# Antibody edits against a bacterial XRE family transcriptional regulator

Target sequence: MAMTKAILEKWLVAQKRHRLSDRQVQMARELGLNPDKLGKIDNHRQEVWKTPLPQFIEDIYFKRFKREEPETVKPLKQIMAEMEVKKKQQKAKKEERRKQRALSSGSEE

Starting antibody Fv, numbered sequentially along each chain: VH: EVQLVESGGGLVQPGGSLRLSCAASGFDIDSYNIHWVRQAPGKGLEWVAAILPIIDETYYADSVKGRFTISADTSKNTAYLQMNSLRAEDTAVYYCSREGRGFLLDVWGQGTLVTVSS VL: DIQMTQSPSSLSASVGDRVTITCRASQDVRKYLAWYQQKPGKAPKLLIYSASKLFSGVPSRFSGSRSGTDFTLTISSLQPEDFATYYCQQGSSTPDTFGQGTKVEIK

Predicted complex (target, then binder):
């Protein structure tokens, strides 16, 4: 699923707030977790026996996918950089098409 | 207090249907995984189904897959077990339980008896 | 499916005895093993989670240990209120299977 900039920013906030590693963020995204709802499940200081949220993500990831590691781990900053490269490439292609249309129209003097 | 209360058990004919309810209080049902576990008379515990609202997934034992459906209604803070095509071997006390993190069942209801008999 | 094999199926012991119940998983379940106590007519109660951690309010005479796929519940000094059936459960893989239970009877 393609990530929008808005969703990416929510995950960046969630990663910092809940002290998640890039690996743990990858797992949470593959699980389909909502970055805005992690606070609801990370409020367990009242119950000492509860697994901390980062470890809980790993535990449920294993139970859901039967593997300990994502196939790939793509840090959120890398996703951000790729989005900027793609945006620049699309802008460049649009500019080139505009130049080609202008040349075709204007070249018949 | 944290509590689960089952209801909806009773006598039903083979092939019939029944819906069990598991009402939660003291916690939000959509923040925890909910399990159904059954125990036939004089027998051990058998895991039946789970709903994991956090990842929007449901799981079933092979013996009930296709016949039973677990669901939850957040507005009523209640989980449900819809049981269709009931068989004599489904006769049991049905417990609902809450999974704390670490895949442990820390809160249990009192159970509700389902008897499937002609 | 992961099978959980408990032994013994039943045992008789005197107050003060050390009681040991074992549970063997057919596959690696890591630390995702819990022990429950069930008295007649009552719902099960959680005793031990993560193989060896004592749940809140459970007397310290109960303990759990793990060696690979072998798990042990120990009652260091059996009390009259410990008459019950004990179950292990793995939570590593669905279905979250239980052992068949061990009935502890007081002599």

Every structure and outcome here is computed, and none rests on a binding measurement.

## Around target Phe62 and Lys63

Is binding preserved in the mutant with heavy-chain F103I and light-chain T94L and D96M?

Prediction: No, it falls sharply, and the starting design remains the running best. Heavy-chain Phe103 originally rests against target Asp59, Ile60 and Lys63. Light-chain Asp96 forms a salt bridge with that lysine, which Thr94 only grazes. The mutant has no reliable pose, but methionine cannot replace the charge pair, a plausible cost.

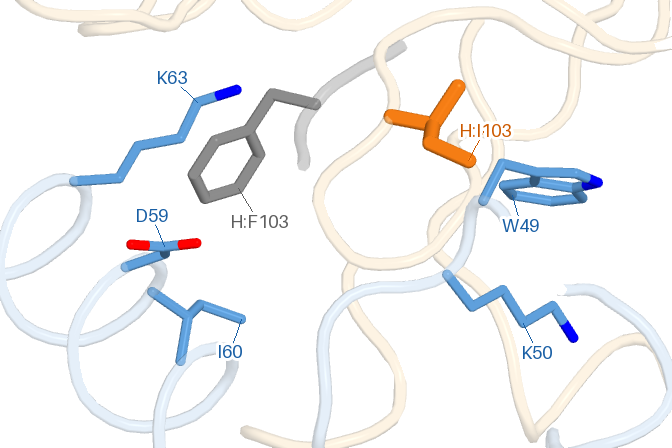
Heavy-chain F103I, overlaid on the earlier pose near target Asp59, Ile60 and Lys63, with the old side chain gray, the new orange and target residues blue. Throughout, dashed lines are the polar contacts of just the one model drawn; the description keeps to bonds found in a majority of the models.

Would heavy-chain D106F with light-chain R30V and Y49V be worth keeping?

Prediction: Not especially; binding barely changes, so they are dropped. Heavy-chain Phe106 still touches target Trp49 and removes a negative charge near Glu47. Light-chain Val30 keeps target Phe62 but gives up the salt bridge to Glu68, while light-chain Val49 loses target Trp49. Gains and losses may cancel.

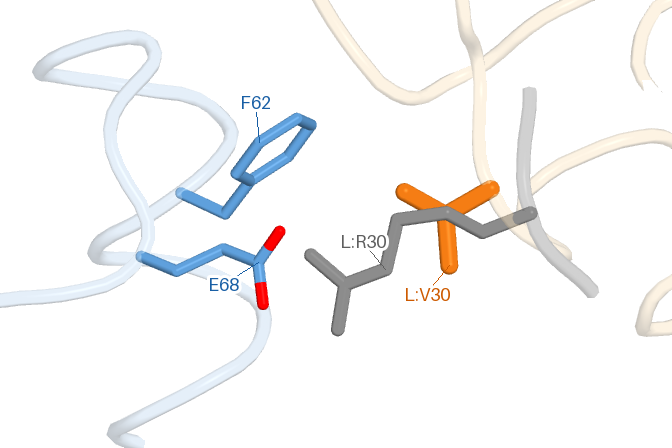
Light-chain R30V beside target Phe62 and Glu68.

True or false: with heavy-chain R98L and light-chain S93R and D96R, the binder no longer binds as well as the running best.

Prediction: True, it binds far less well, with no dependable pose. The edits replace the partners in salt bridges to target Glu47 (heavy-chain Arg98) and Lys63 (light-chain Asp96), and in a hydrogen bond to Lys66 (light-chain Ser93). The new arginines may also repel those lysines.

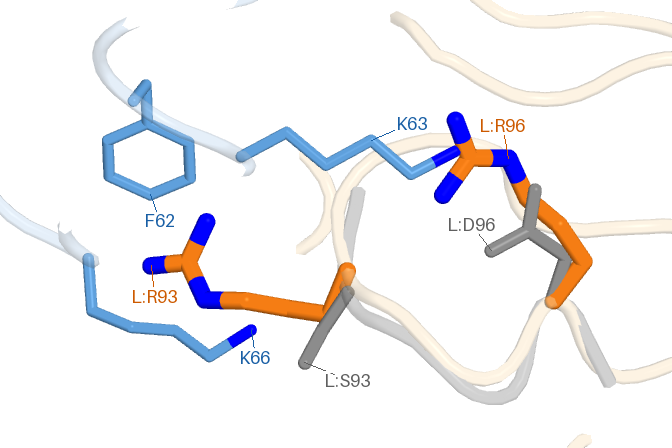
Light-chain S93R and D96R, overlaid on the earlier pose near target Lys63 and Lys66.

What are heavy-chain G100F and F103Y with light-chain R30W likely to do to binding?

Prediction: Likely diminish it greatly. Heavy-chain Gly100 has no stable contact, Phe103 sits against target Asp59, Ile60 and Lys63, and light-chain Arg30 meets target Phe62 and Glu68. All three grow, so crowding is possible, but the mutant's pose is too uncertain to tell.

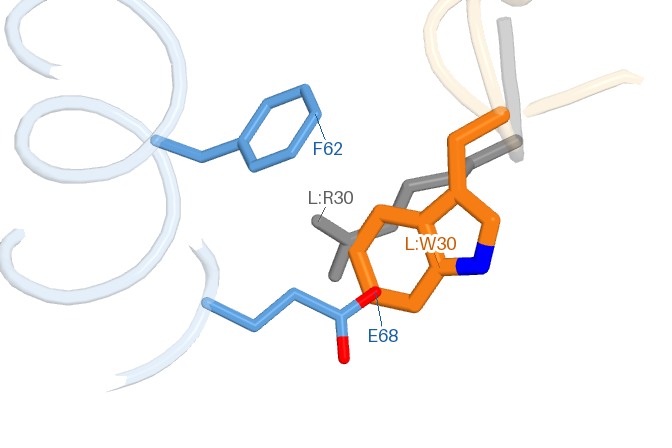
Light-chain R30W with target Phe62 and Glu68.

## CDR-H1 and target Lys40

Is binding preserved with heavy-chain S31H?

Prediction: Yes, essentially preserved, and the running best stands. Serine only brushes target Lys40 and Ile41. Histidine packs against Lys40, but heavy-chain Asp30 loses its salt bridge to that lysine, perhaps offsetting the gain.

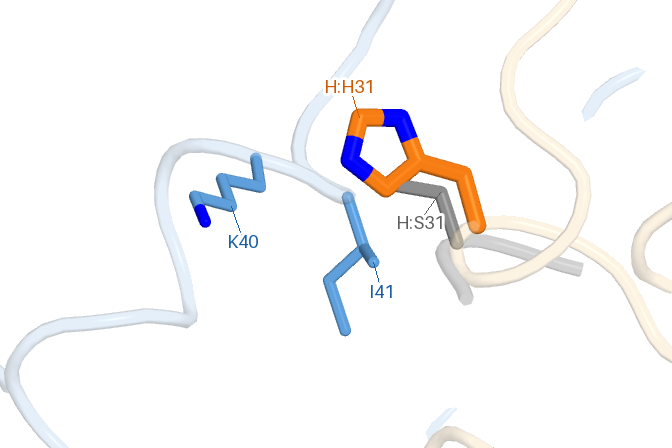
Heavy-chain S31H near target Lys40 and Ile41.

Would heavy-chain S31K, Y32F and R101Y be worth adopting?

Prediction: Not especially; binding is about level, so none is kept. Lys31 hardly reaches target Lys40, and the bridge from heavy-chain Asp30 again disappears. Phe32 trades a hydrogen bond to target Glu47 for packing on Lys50. Tyr101 gives up arginine's hydrogen bonds to the target backbone at Ile41 and Thr51, but lies against Lys50 and Phe56. Ring packing may compensate for the lost polar contacts.

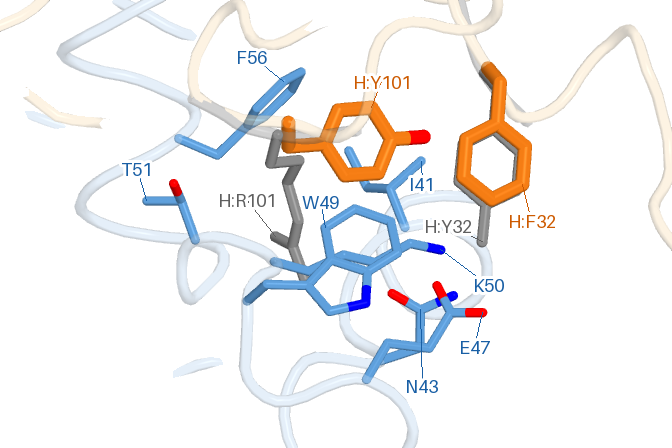
Heavy-chain R101Y and Y32F among target Glu47, Lys50, Thr51 and Phe56.

True or false: heavy-chain S31I weakens binding relative to the running best.

Prediction: False; it binds better and becomes the running best. Isoleucine packs against target Lys40 and His44, and heavy-chain Glu99 gains a salt bridge to target Lys63. A lysine's stem is hydrocarbon, so a branched nonpolar neighbor can cover it while leaving its tip free. That may explain the advantage over histidine, since heavy-chain Asp30 now keeps its bridge.

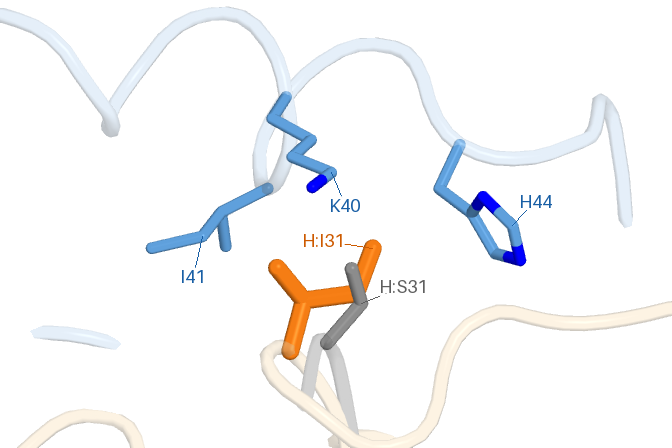
Heavy-chain S31I with target Lys40, Ile41 and His44.

## The target helix carrying Asp59

What are heavy-chain Y59W and L104V with light-chain Y32L likely to do to binding?

Prediction: Likely diminish it. Heavy-chain Trp59 adds packing on target Lys63 and Arg64, and Val104 keeps target Trp49. Light-chain Leu32, however, loses tyrosine's hydrogen bond and close fit to target Asp59. That may be the main cost, even though light-chain Arg30 now pairs with the aspartate.

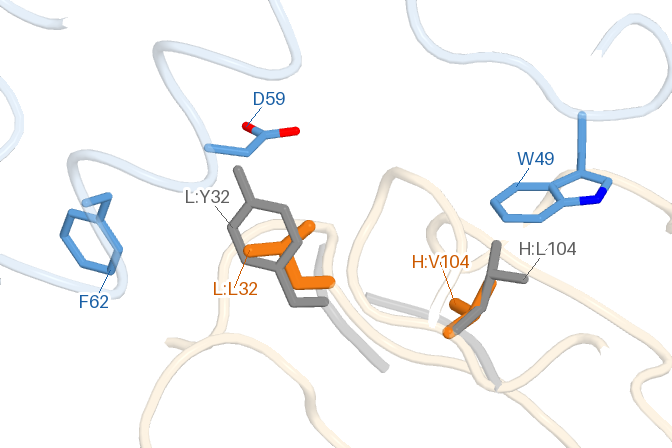
Light-chain Y32L and heavy-chain L104V near target Trp49, Asp59 and Phe62.

Is binding preserved with heavy-chain F103L and light-chain R30I and S92G?

Prediction: Preserved and improved, and all three carry forward. Heavy-chain Leu103 keeps target Asp59 and Lys63 but lets go of Ile60. Light-chain Ile30 packs against target Phe62 and now Glu68, while Gly92, like serine, makes little contact. Heavy-chain Leu104 and light-chain Tyr49 both lose target Trp49, so the contacts do not clearly explain the gain.

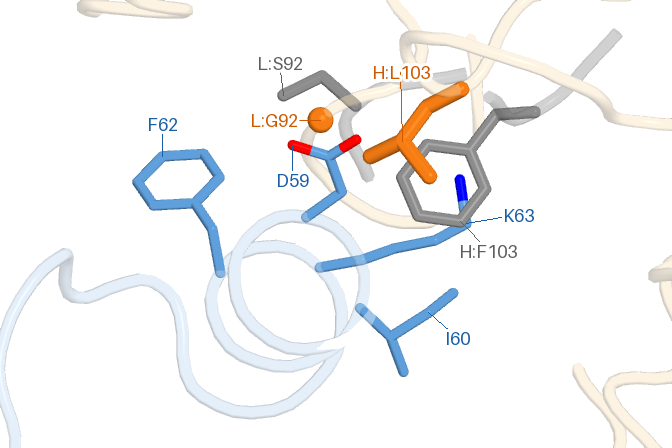
Heavy-chain F103L and light-chain S92G near target Asp59, Phe62 and Lys63.

Would heavy-chain N33R with light-chain K31R and Y32F be worth keeping?

Prediction: Yes, binding improves, giving a new running best. Light-chain Arg31 forms a salt bridge with target Asp59, which lysine scarcely reached. Light-chain Phe32 loses the hydrogen bond but still covers target Asp59 and Phe62, suggesting that the ring matters more than the hydroxyl. Heavy-chain Arg33 packs against target Lys63 despite their like charges, and CDR-H2 shifts its contacts toward target Leu33 and Lys37. No edit can be credited alone.

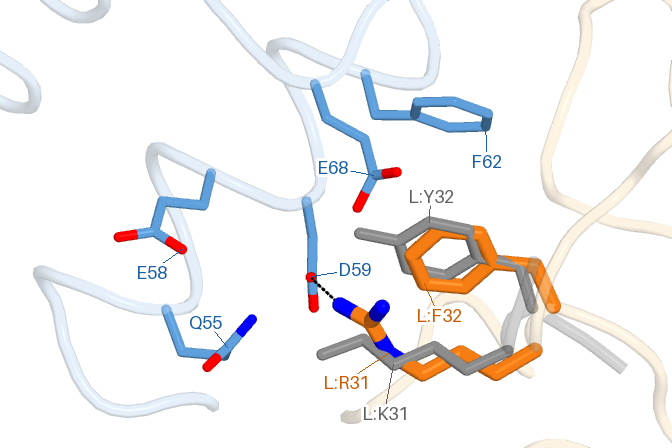
Light-chain Y32F and K31R beside target Gln55, Asp59 and Phe62.

True or false: heavy-chain D28K with light-chain G91W and T94Q leaves binding weaker than in the running best.

Prediction: True, much weaker, and no convincing pose emerges. Heavy-chain Asp28 pairs with target Lys40, so reversing its charge invites repulsion. Light-chain Gly91 hydrogen-bonds through its backbone to target Lys63, where tryptophan may not fit. Light-chain Thr94 has little contact to lose.

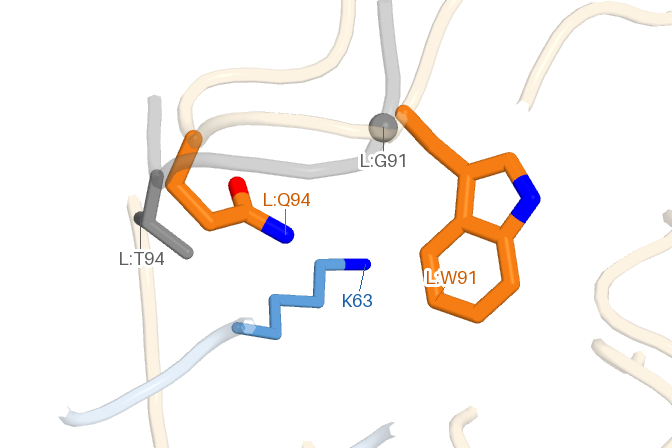
Light-chain G91W and T94Q near target Lys63.

What are heavy-chain I55P and light-chain I30L and F32L likely to do to binding?

Prediction: Likely reduce it. Heavy-chain Pro55 loses isoleucine's packing on target Leu33. Light-chain Leu30 keeps its contacts, but Leu32 holds only target Asp59 and loses Phe62. Both mutants with leucine here decline, consistent with a preference for a ring, though neither isolates it.

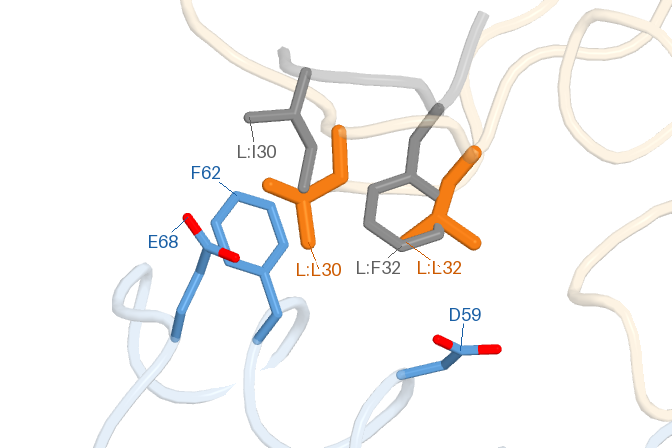
Light-chain I30L and F32L with target Asp59, Phe62 and Glu68.

## Target Lys37 to Lys50, and the light-chain loops

Is binding preserved with heavy-chain Y32K?

Prediction: Yes, it is about the same, and the edit is set aside. Lysine turns the hydrogen bond to target Glu47 into a salt bridge but gives up packing on Lys50. Target Trp49 also loses contact with heavy-chain Arg101 and light-chain Tyr49 and Phe55, which may cancel the benefit.

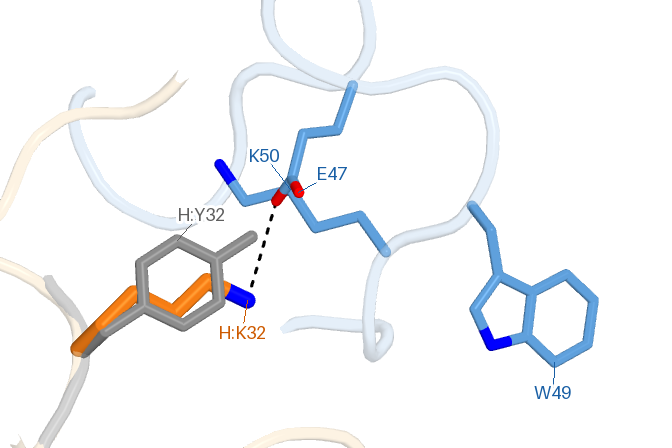
Heavy-chain Y32K near target Glu47, Trp49 and Lys50.

Would heavy-chain D30E and Y32H with light-chain T94P be worth keeping?

Prediction: Yes, binding improves, and this becomes the running best. Heavy-chain Glu30, one carbon longer than aspartate, bridges target Lys37 as well as Lys40. Light-chain Pro94 packs against target Lys63, which threonine only skimmed, and CDR-H2 gains contacts with target Leu31 and Leu33. Together these apparently outweigh heavy-chain His32 losing target Glu47 and Lys50.

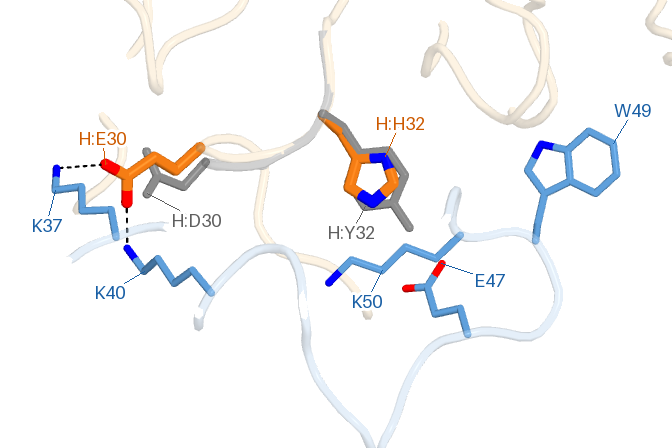
Heavy-chain D30E and Y32H with target Lys37, Lys40, Glu47 and Lys50.

True or false: heavy-chain G102V with light-chain R31K and G92D weakens binding.

Prediction: True, and by a wide margin. Light-chain Asp92 gains a salt bridge and a backbone hydrogen bond to target Lys66. But target Asp59 loses its bridge from light-chain position 31, its packing with light-chain Phe32 and its slight contact with heavy-chain position 102. Loosening this site probably costs more than the new bonds repay.

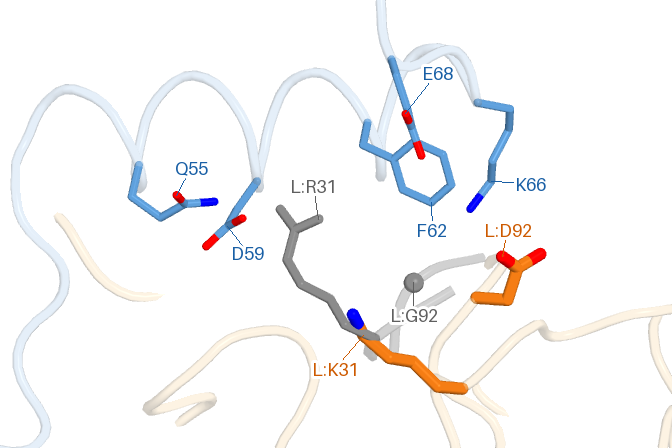
Light-chain G92D and R31K near target Asp59, Phe62 and Lys66.

What are heavy-chain I31F and G100V with light-chain F32Y likely to do to binding?

Prediction: Likely diminish it severely. Heavy-chain Phe31 adds target Lys37 to its contacts, and Val100 packs against target Trp49 and Lys50. Light-chain Tyr32 regains the hydrogen bond to target Asp59 but loses Phe62. Meanwhile heavy-chain Asp28 and Glu30 both lose their bridges to target Lys40, possibly displaced by the added bulk.

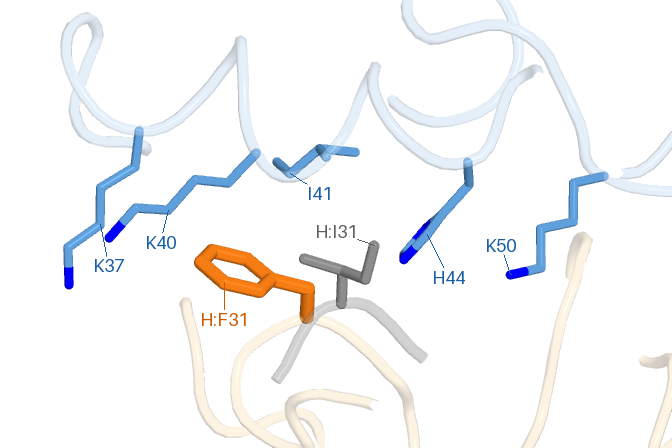
Heavy-chain I31F among target Lys37, Lys40 and Ile41.

## The whole interface

The overall best carries heavy-chain D30E, S31I, Y32H, N33R and F103L, and light-chain R30I, K31R, Y32F, S92G and T94P. It is predicted to bind far better than the starting design, with a confidently modelled interface.

Final sequence: VH: EVQLVESGGGLVQPGGSLRLSCAASGFDIEIHRIHWVRQAPGKGLEWVAAILPIIDETYYADSVKGRFTISADTSKNTAYLQMNSLRAEDTAVYYCSREGRGLLLDVWGQGTLVTVSS VL: DIQMTQSPSSLSASVGDRVTITCRASQDVIRFLAWYQQKPGKAPKLLIYSASKLFSGVPSRFSGSRSGTDFTLTISSLQPEDFATYYCQQGGSPPDTFGQGTKVEIK

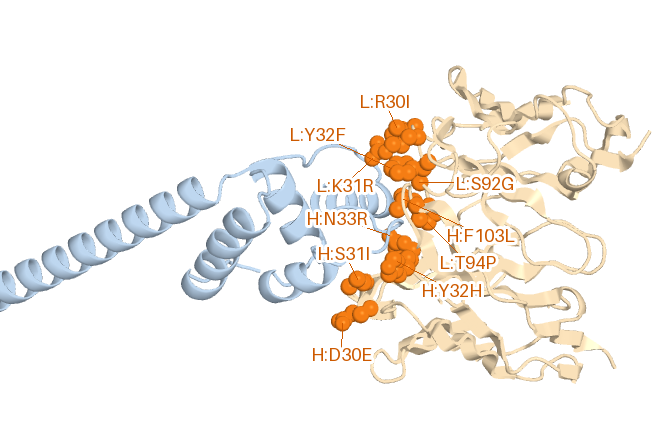
The final complex, with the target pale blue, the binder pale orange and side chains that differ from the start as orange spheres.

The predictions favor meeting this target's lysines with both acidic and nonpolar side chains. Target Lys37 and Lys40 suit acids at heavy-chain 28 and 30 beside isoleucine at 31, the one gain traced to a single edit. Target Lys63 pairs with heavy-chain Glu99 and light-chain Asp96, while heavy-chain Leu103 and light-chain Pro94 pack against it.

Around target Asp59 and Phe62, they favor light-chain isoleucine at 30, arginine at 31 and an aromatic ring at 32. Nonpolar CDR-H2 residues cover target Leu31, Leu33, Ile41 and Ile60, heavy-chain Glu57 pairs with target Arg64, and light-chain Tyr49 and Phe55 meet target Trp49. Heavy-chain position 32 appears tolerant.

They disfavor removing the acids at heavy-chain 28 or light-chain 96, shrinking the light-chain ring at 32, and enlarging the glycines at heavy-chain 100 and 102 or light-chain 91, although each warning comes from mutants with several edits.